# Fitting an antibody to an HxlR family regulator

An aspartate at the start of a helix offers its negative charge to both chains of an antibody Fv. It belongs to our target, a bacterial HxlR family transcriptional regulator, and lies at one side of a site that runs across strands and a loop to another helix.

The target sequence is: MEAAISLIDGKWKAVILYHLQDGPVRFNELRRRSGTVTQRMLTNQLRELEADGLIEREIFVQVPPKVEYRLSDRGRTLTPIIEALKTWGDANMDLFARR

The starting design is: VH: EVKLQESGGGLVQPGGSMKLSCVASGFEFSVFDMSWVRQSPEKGLEWVAEIRNKDYNYATHYAESVKGKFIISRDDSKSRLYLQMNSLRAEDTGIYYCVLPRSVRRPFQYWGQGTSVTVSS VL: DIQLTQSPAFMAASPGEKVTITCSVSSSISSSYLHWYQQKSETSPKPWIYGASNLESGVPVRFSGSGSGTSYSLTISSMEAEDAATYYCQQSYSSPPTFGGGTKLEIK

Folding the sequences together gives this model.
Amino acid sequence: MEAAISLIDGKWKAVILYHLQDGPVRFNELRRRSGTVTQRMLTNQLRELEADGLIEREIFVQVPPKVEYRLSDRGRTLTPIIEALKTWGDANMDLFARR
Amino acid sequence: EVKLQESGGGLVQPGGSMKLSCVASGFEFSVFDMSWVRQSPEKGLEWVAEIRNKDYNYATHYAESVKGKFIISRDDSKSRLYLQMNSLRAEDTGIYYCVLPRSVRRPFQYWGQGTSVTVSS
Amino acid sequence: DIQLTQSPAFMAASPGEKVTITCSVSSSISSSYLHWYQQKSETSPKPWIYGASNLESGVPVRFSGSGSGTSYSLTISSMEAEDAATYYCQQSYSSPPTFGGGTKLEIK
Repeated sequence: MEAAISLIDGKWKAVILYHLQDGPVRFNELRRRSGTVTQRMLTNQLRELEADGLIEREIFVQVPPKVEYRLSDRGRTLTPIIEALKTWGDANMDLFARR
Repeated sequence: EVKLQESGGGLVQPGGSMKLSCVASGFEFSVFDMSWVRQSPEKGLEWVAEIRNKDYNYATHYAESVKGKFIISRDDSKSRLYLQMNSLRAEDTGIYYCVLPRSVRRPFQYWGQGTSVTVSS
Repeated sequence: DIQLTQSPAFMAASPGEKVTITCSVSSSISSSYLHWYQQKSETSPKPWIYGASNLESGVPVRFSGSGSGTSYSLTISSMEAEDAATYYCQQSYSSPPTFGGGTKLEIK
């Protein structure tokens, strides 16, 4: 339990994994979808997720370079857990919306 | 157009040292990871080392067969990749390729022409 | 380390023949991380098939790839003279990345 939670802990990791469920996403689009995350914070979170083997980075030699992120095969196995978190959160919005 | 050009190979005696260089052009070198792959008739293709880009603090990784003998490095301002090879032995003989990976799903996407290294007395 | 064993090490085929070469992987991997390279004499390897079945740009449609787990193959539906080369499989599933020993394919 504790080890698995450490892989998605913090404000941004689960949100990032959620936005990658439907395929590869460019860095700037991922930043836009993730809300108020800073560029530095997003970069750090993506690096940690990649180091843990949950996401993969692909870079294209075009000008300017395109960088995309996607779930690894292992990271995709977290999809049911991320969806359960979203479903529970949607059903319990009253805990958050008044704050 | 991506271009990778290796140099620095040649004949060297066992126990000797040699430094390979790779000049890169046609892409923004500093945002890519880089690798060396070697090829010999006896062992075939063998990954040698990688060096990550600046965002990963230039972290390095080596094949067990070369760990402690070889040092990979890069100079982003010159778009150059290097391989310092020390304590060379006959089994290090081969063609050394500078390679540009794209992702784990499409590794070793671009290859140079290779530079030949012969370790022989 | 994950070992890749290619079979056969050498074969020849006549124009028009179907060719199948195989890559056996020492432990199960995801097909997303199994790749093939073509190498002709005096040249560097060229990416040929990625993720077991996806053709690189410019690869003729007579080539195909398939497989899962520990068993993968590259198939040429109808051999052409220009297909004579050495073919290597490679895995990027686990560090270190490793290559098969190669299959040298000649034209009869």

Every structure and outcome here is a computed prediction, with no affinity measurement behind it. Binder residues carry the prefix VH or VL, and the rest are the target's. Numbering is sequential along each chain and follows no antibody scheme. Each step edits the best design so far and is judged against it.

## CDR-L1 at Glu56 and Asp73

Does changing VL Ser30 to Lys reduce predicted binding? Yes, it does. The serine hydrogen-bonds to Asp73, and with lysine the antibody finds no reliable placement. A positive charge looks attractive beside an aspartate, but this spot may suit only a short side chain.

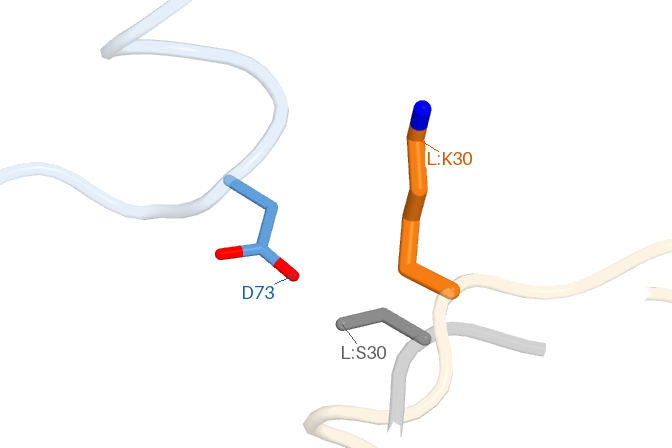
VL Ser30 to Lys beside Asp73, with the old side chain in gray, the new one in orange and the target's residues in blue. Each close-up shows one of several predicted models, with close polar atoms joined by dashes; the discussion ignores those that don't recur across predictions.

If you try VL Tyr33 to Trp, what do you anticipate? A decline in modelled binding. The tyrosine rests against Glu56 and Asp73, hydrogen-bonding to Glu56 and the Asp73 backbone. The variant's pose is uncertain, but a larger ring without the hydroxyl probably cannot reproduce that arrangement.

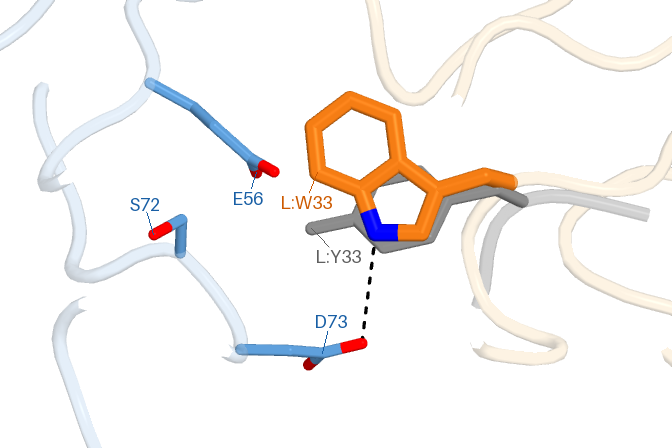
VL Tyr33 to Trp, with the target's Glu56, Ser72 and Asp73.

Is the VL Tyr33 to Phe variant expected to keep, gain or lose binding? It is likely to lose some. Phenylalanine keeps the ring and drops only the hydroxyl, yet no dependable pose emerges. This suggests that the hydrogen bonds to Glu56 and Asp73 matter beyond the ring's packing.

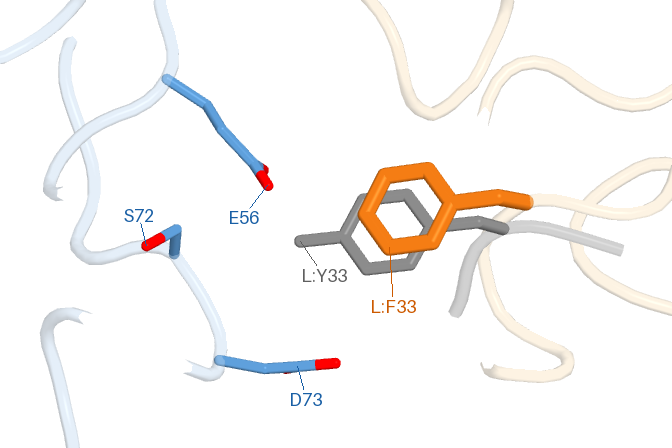
VL Tyr33 to Phe, with the target's Glu56, Ser72 and Asp73.

## CDR-H1 and CDR-H3 along the strand

Does VH Phe32 to Gln weaken computed binding? Yes, it weakens it. This CDR-H1 ring lies against Ile59 and Val61, a hydrophobic patch. The variant cannot be placed with confidence, plausibly because a flexible, polar amide covers that patch poorly.

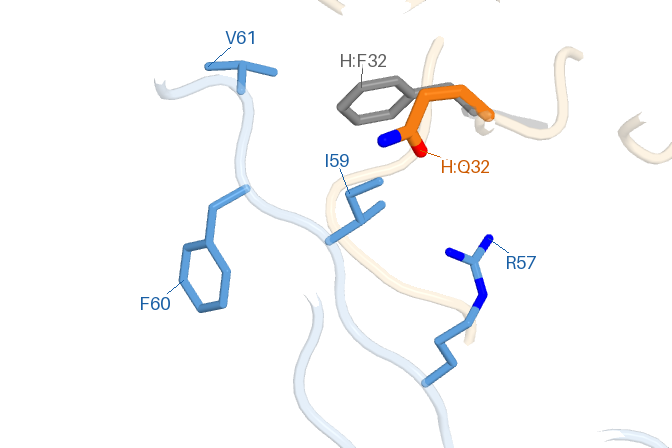
VH Phe32 to Gln, laid onto the earlier design's pose, near Ile59, Phe60 and Val61.

What would you expect from VH Arg102 to Lys? A drop in predicted binding. This CDR-H3 arginine touches Glu58 and Phe60, forms a salt bridge with Glu58 and bonds backbone to backbone with Ile59. Lysine leaves the pose unresolved, so positive charge alone seems insufficient here.

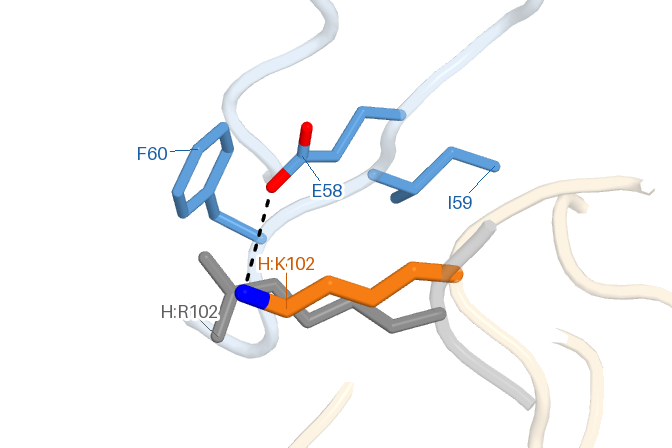
VH Arg102 to Lys, with Glu58, Ile59 and Phe60.

Should VH Ser103 to Lys keep, gain or lose binding? The prediction is a loss. The small serine sits against Glu58. Lysine could in principle pair with that acid, but no convincing complex forms, perhaps because the long side chain crowds the loop.

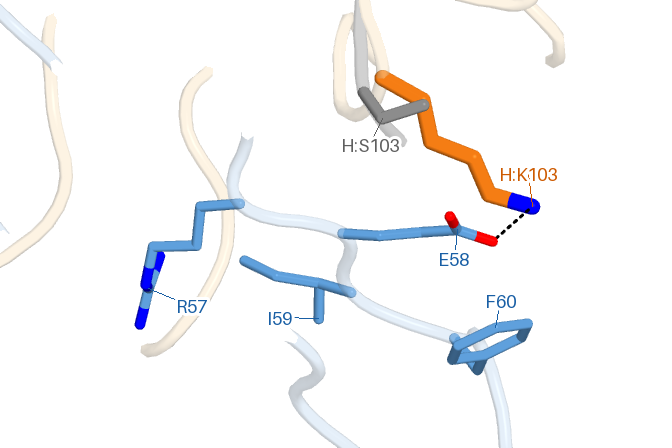
VH Ser103 to Lys, beside the target's strand from Arg57 to Phe60.

## Around Glu50, Asp73 and the strand between

Does VH Arg52 to Lys reduce predicted binding? No, it increases it, and the edit is carried forward. The CDR-H2 arginine forms a salt bridge with Glu50, whereas lysine here sits near the like charge of Arg57, which looks unfavorable. However, Arg57 gains a salt bridge with VH Asp33 and a hydrogen bond with VH Tyr56. The slimmer lysine may let these neighbors engage it.

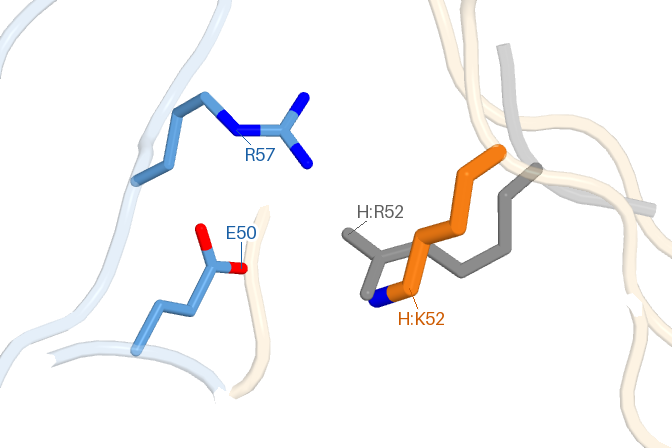
VH Arg52 to Lys, with Glu50 and Arg57.

If you now try VL Ser30 to Arg, what follows? Modelled binding declines. Arginine still leans on Asp73 but loses the serine's hydrogen bond and makes no salt bridge in exchange. As with lysine, a nearby opposite charge apparently counts for little without the geometry to pair.

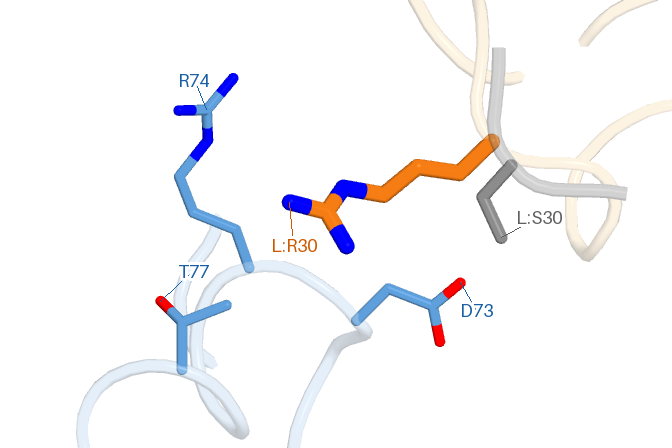
VL Ser30 to Arg, with Asp73, Arg74 and Thr77.

Is VH Arg102 to Trp expected to preserve, raise or lower binding? It is likely to lower it. The backbone bond to Ile59 survives, while the side chain trades its contacts with Glu58 and Phe60 for packing against Val61. The bulky ring may fit awkwardly, though the contacts alone do not establish the cause.

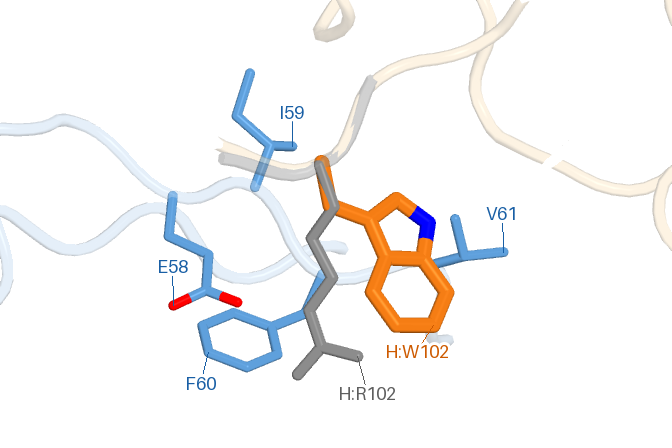
VH Arg102 to Trp, with Glu58, Ile59, Phe60 and Val61.

Does VH Tyr56 to Phe reduce computed binding? No, it improves it, and the edit stays. The CDR-H2 tyrosine lies against Arg47, Glu50 and Arg57, hydrogen-bonding to Glu50 and Arg57. Phenylalanine gives up those bonds, keeps the packing and also reaches Leu46, while VH Asn57 gains a hydrogen bond to Arg47. Without its hydroxyl, the ring probably settles more snugly against the helix. The same edit hurts at VL Tyr33, so each hydroxyl needs judging in its own setting.

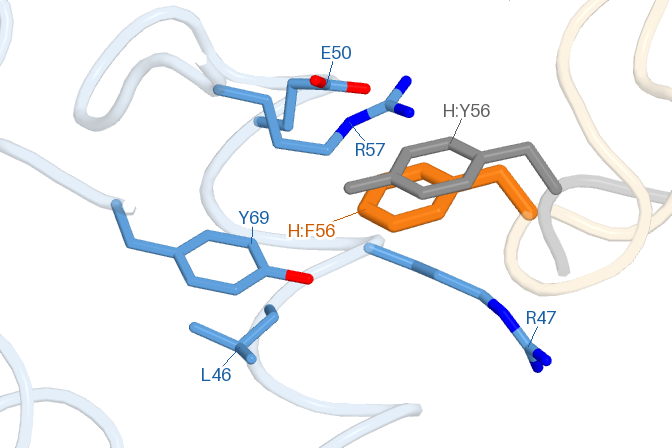
VH Tyr56 to Phe, among Leu46, Arg47, Glu50, Arg57 and Tyr69.

## Beside Arg57, Arg70 and Arg74

What do you anticipate from VH Asp33 to Glu? A large decline in predicted binding. Either acid at this CDR-H1 position pairs with Arg57. With glutamate, though, VH Phe56 leaves Leu46 and Glu50, and VH Lys52 loses the Glu50 salt bridge it has in the best design so far. New contacts of VH Phe27 with Val61 and VH Phe32 with Phe60 do not compensate. The extra methylene may push CDR-H2 away from the helix.

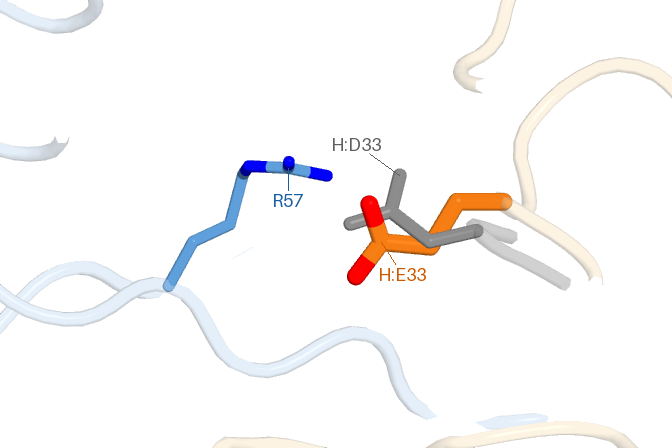
VH Asp33 to Glu, beside Arg57.

Would VH Arg105 to Asn keep, gain or lose binding? It is predicted to lose a great deal. This CDR-H3 arginine forms salt bridges with Glu56 and Asp73, despite resting against the positive Arg70. Short, neutral asparagine gives no trustworthy pose, presumably because it cannot link those acids.

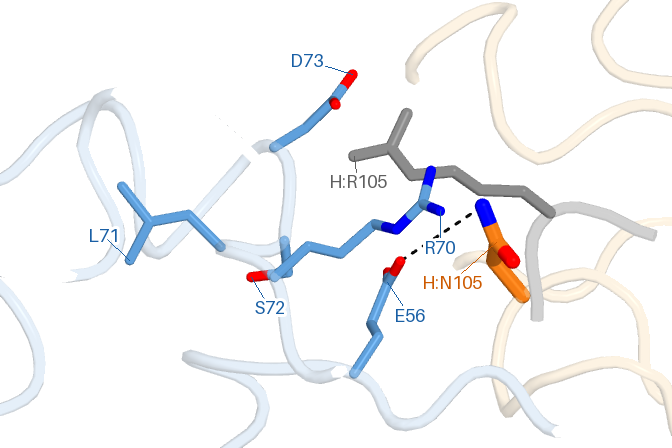
VH Arg105 to Asn, with Glu56 and the target's stretch from Arg70 to Asp73.

Does VL Tyr93 to Gly reduce modelled binding? Yes, it does. The CDR-L3 tyrosine hydrogen-bonds to Arg74, while glycine makes no lasting contact. Hydrogen bonds from VH Asn57 to Arg47 and VL Ser32 to Asp73 also disappear, suggesting that the disturbance spreads beyond this loop.

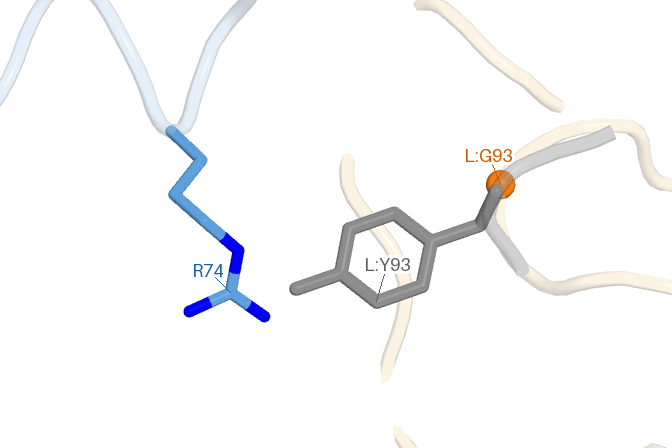
VL Tyr93 to Gly, beside Arg74.

## The strand and its flanking helices

If you try VH Arg102 to Leu, what do you expect? An improvement in predicted binding, so leucine is kept. It gives up the arginine's contacts with Glu58 and Phe60, retains the backbone bond to Ile59 and nestles against Val61. VH Phe32 now reaches Phe60, and VL Tyr93 adds packing against Arg74. The salt bridge is evidently dispensable. Tryptophan makes the same direct contacts yet fares worse, so leucine's advantage may be a compact shape that lets its neighbors close in.

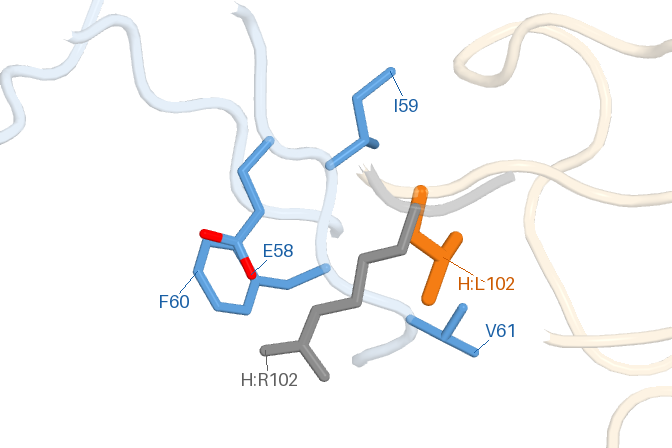
VH Arg102 to Leu, with Glu58, Ile59, Phe60 and Val61.

Is VL Ser30 to His expected to keep, gain or lose binding? A loss is likely. Histidine preserves the hydrogen bond and packing with Asp73, but its neighbors suffer. VH Arg105 loses its Asp73 salt bridge and its packing against Glu56, and VL Ser32 loses its hydrogen bond to Asp73. The ring seems to crowd the aspartate's other partners.

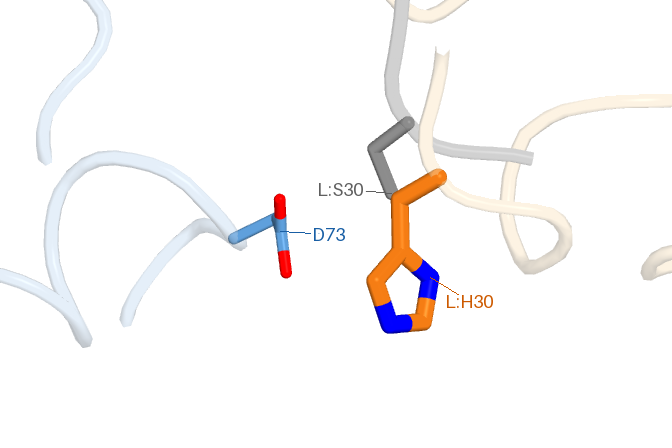
VL Ser30 to His, beside Asp73.

Does VH Lys52 to Glu reduce predicted binding? Yes, sharply. Lysine pairs with Glu50, whereas glutamate pairs with Arg47. VH Phe56 comes off Leu46 and Glu50, a backbone hydrogen bond with Arg47 passes from VH Asp55 to VH Phe56, and VH Phe32 picks up Pro65. Repulsion from Glu50 probably shifts the loop, costing more than the new salt bridge returns.

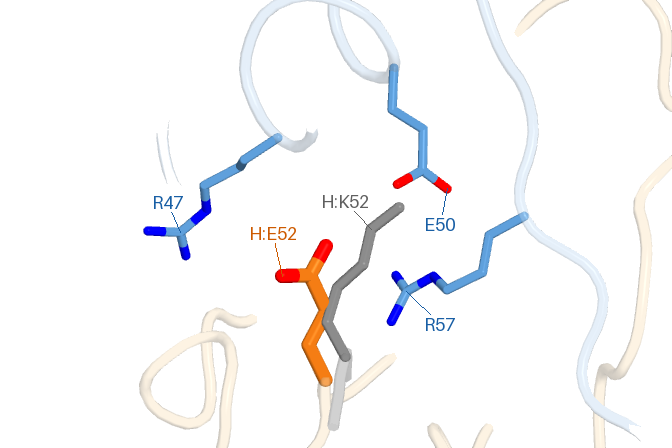
VH Lys52 to Glu, with Arg47, Glu50 and Arg57.

What outcome would you anticipate for VL Tyr33 to Ser? A steep decline in computed binding. The tyrosine's contacts with Glu56 and Asp73 vanish, along with the packing of VH Phe56 against Leu46 and VL Tyr93 against Arg74. Serine has a hydroxyl, but apparently lacks the reach to deliver it.

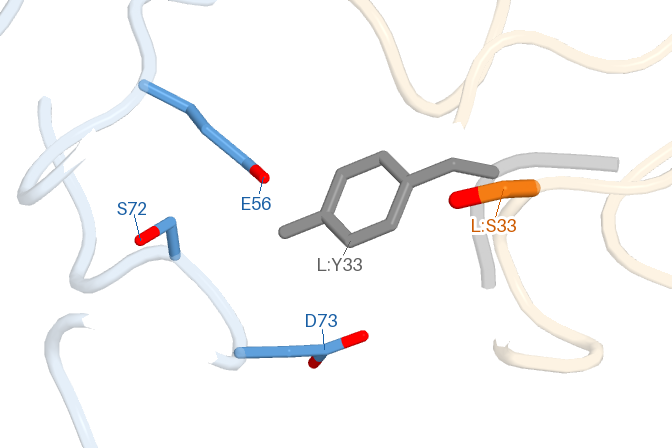
VL Tyr33 to Ser, with Glu56, Ser72 and Asp73.

## The whole interface

The best design overall carries VH Arg52 to Lys, VH Tyr56 to Phe and VH Arg102 to Leu. It is predicted to bind far better than the starting design, with moderate confidence in its modelled interface.

Its sequence is: VH: EVKLQESGGGLVQPGGSMKLSCVASGFEFSVFDMSWVRQSPEKGLEWVAEIKNKDFNYATHYAESVKGKFIISRDDSKSRLYLQMNSLRAEDTGIYYCVLPLSVRRPFQYWGQGTSVTVSS VL: DIQLTQSPAFMAASPGEKVTITCSVSSSISSSYLHWYQQKSETSPKPWIYGASNLESGVPVRFSGSGSGTSYSLTISSMEAEDAATYYCQQSYSSPPTFGGGTKLEIK

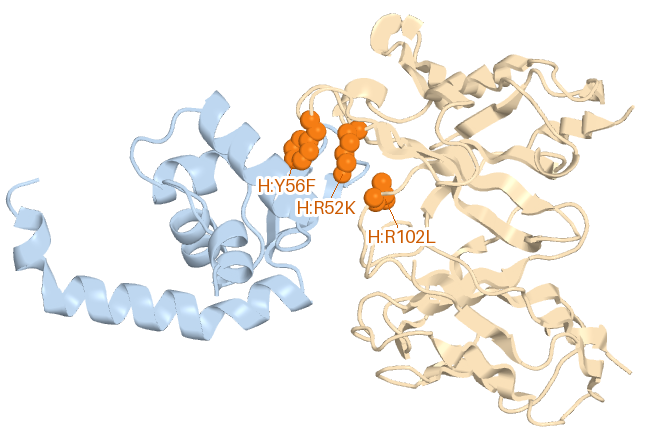
The final complex, with the target in pale blue, the binder in pale orange and the side chains that differ from the start as orange spheres.

Around Glu56 and Asp73, the predictions favor a long, positive arginine at VH 105, both ring and hydroxyl at VL Tyr33, and a small serine at VL 30, with VL Tyr93 reaching Arg74. Along Ile59 to Val61, they favor hydrophobic cover from VH Phe32 and a medium-sized leucine at VH 102, with its backbone bond intact and the small VH Ser103 alongside. Near Leu46, Glu50 and Arg57, they favor phenylalanine at VH 56, lysine at VH 52 and the shorter acid, aspartate, at VH 33.

They disfavor bulk at VL 30, lysine or tryptophan at VH 102, a negative charge at VH 52, and long positive side chains added merely because an acid lies nearby. In these models, a side chain does best when its size and chemistry also let its neighbors reach the target.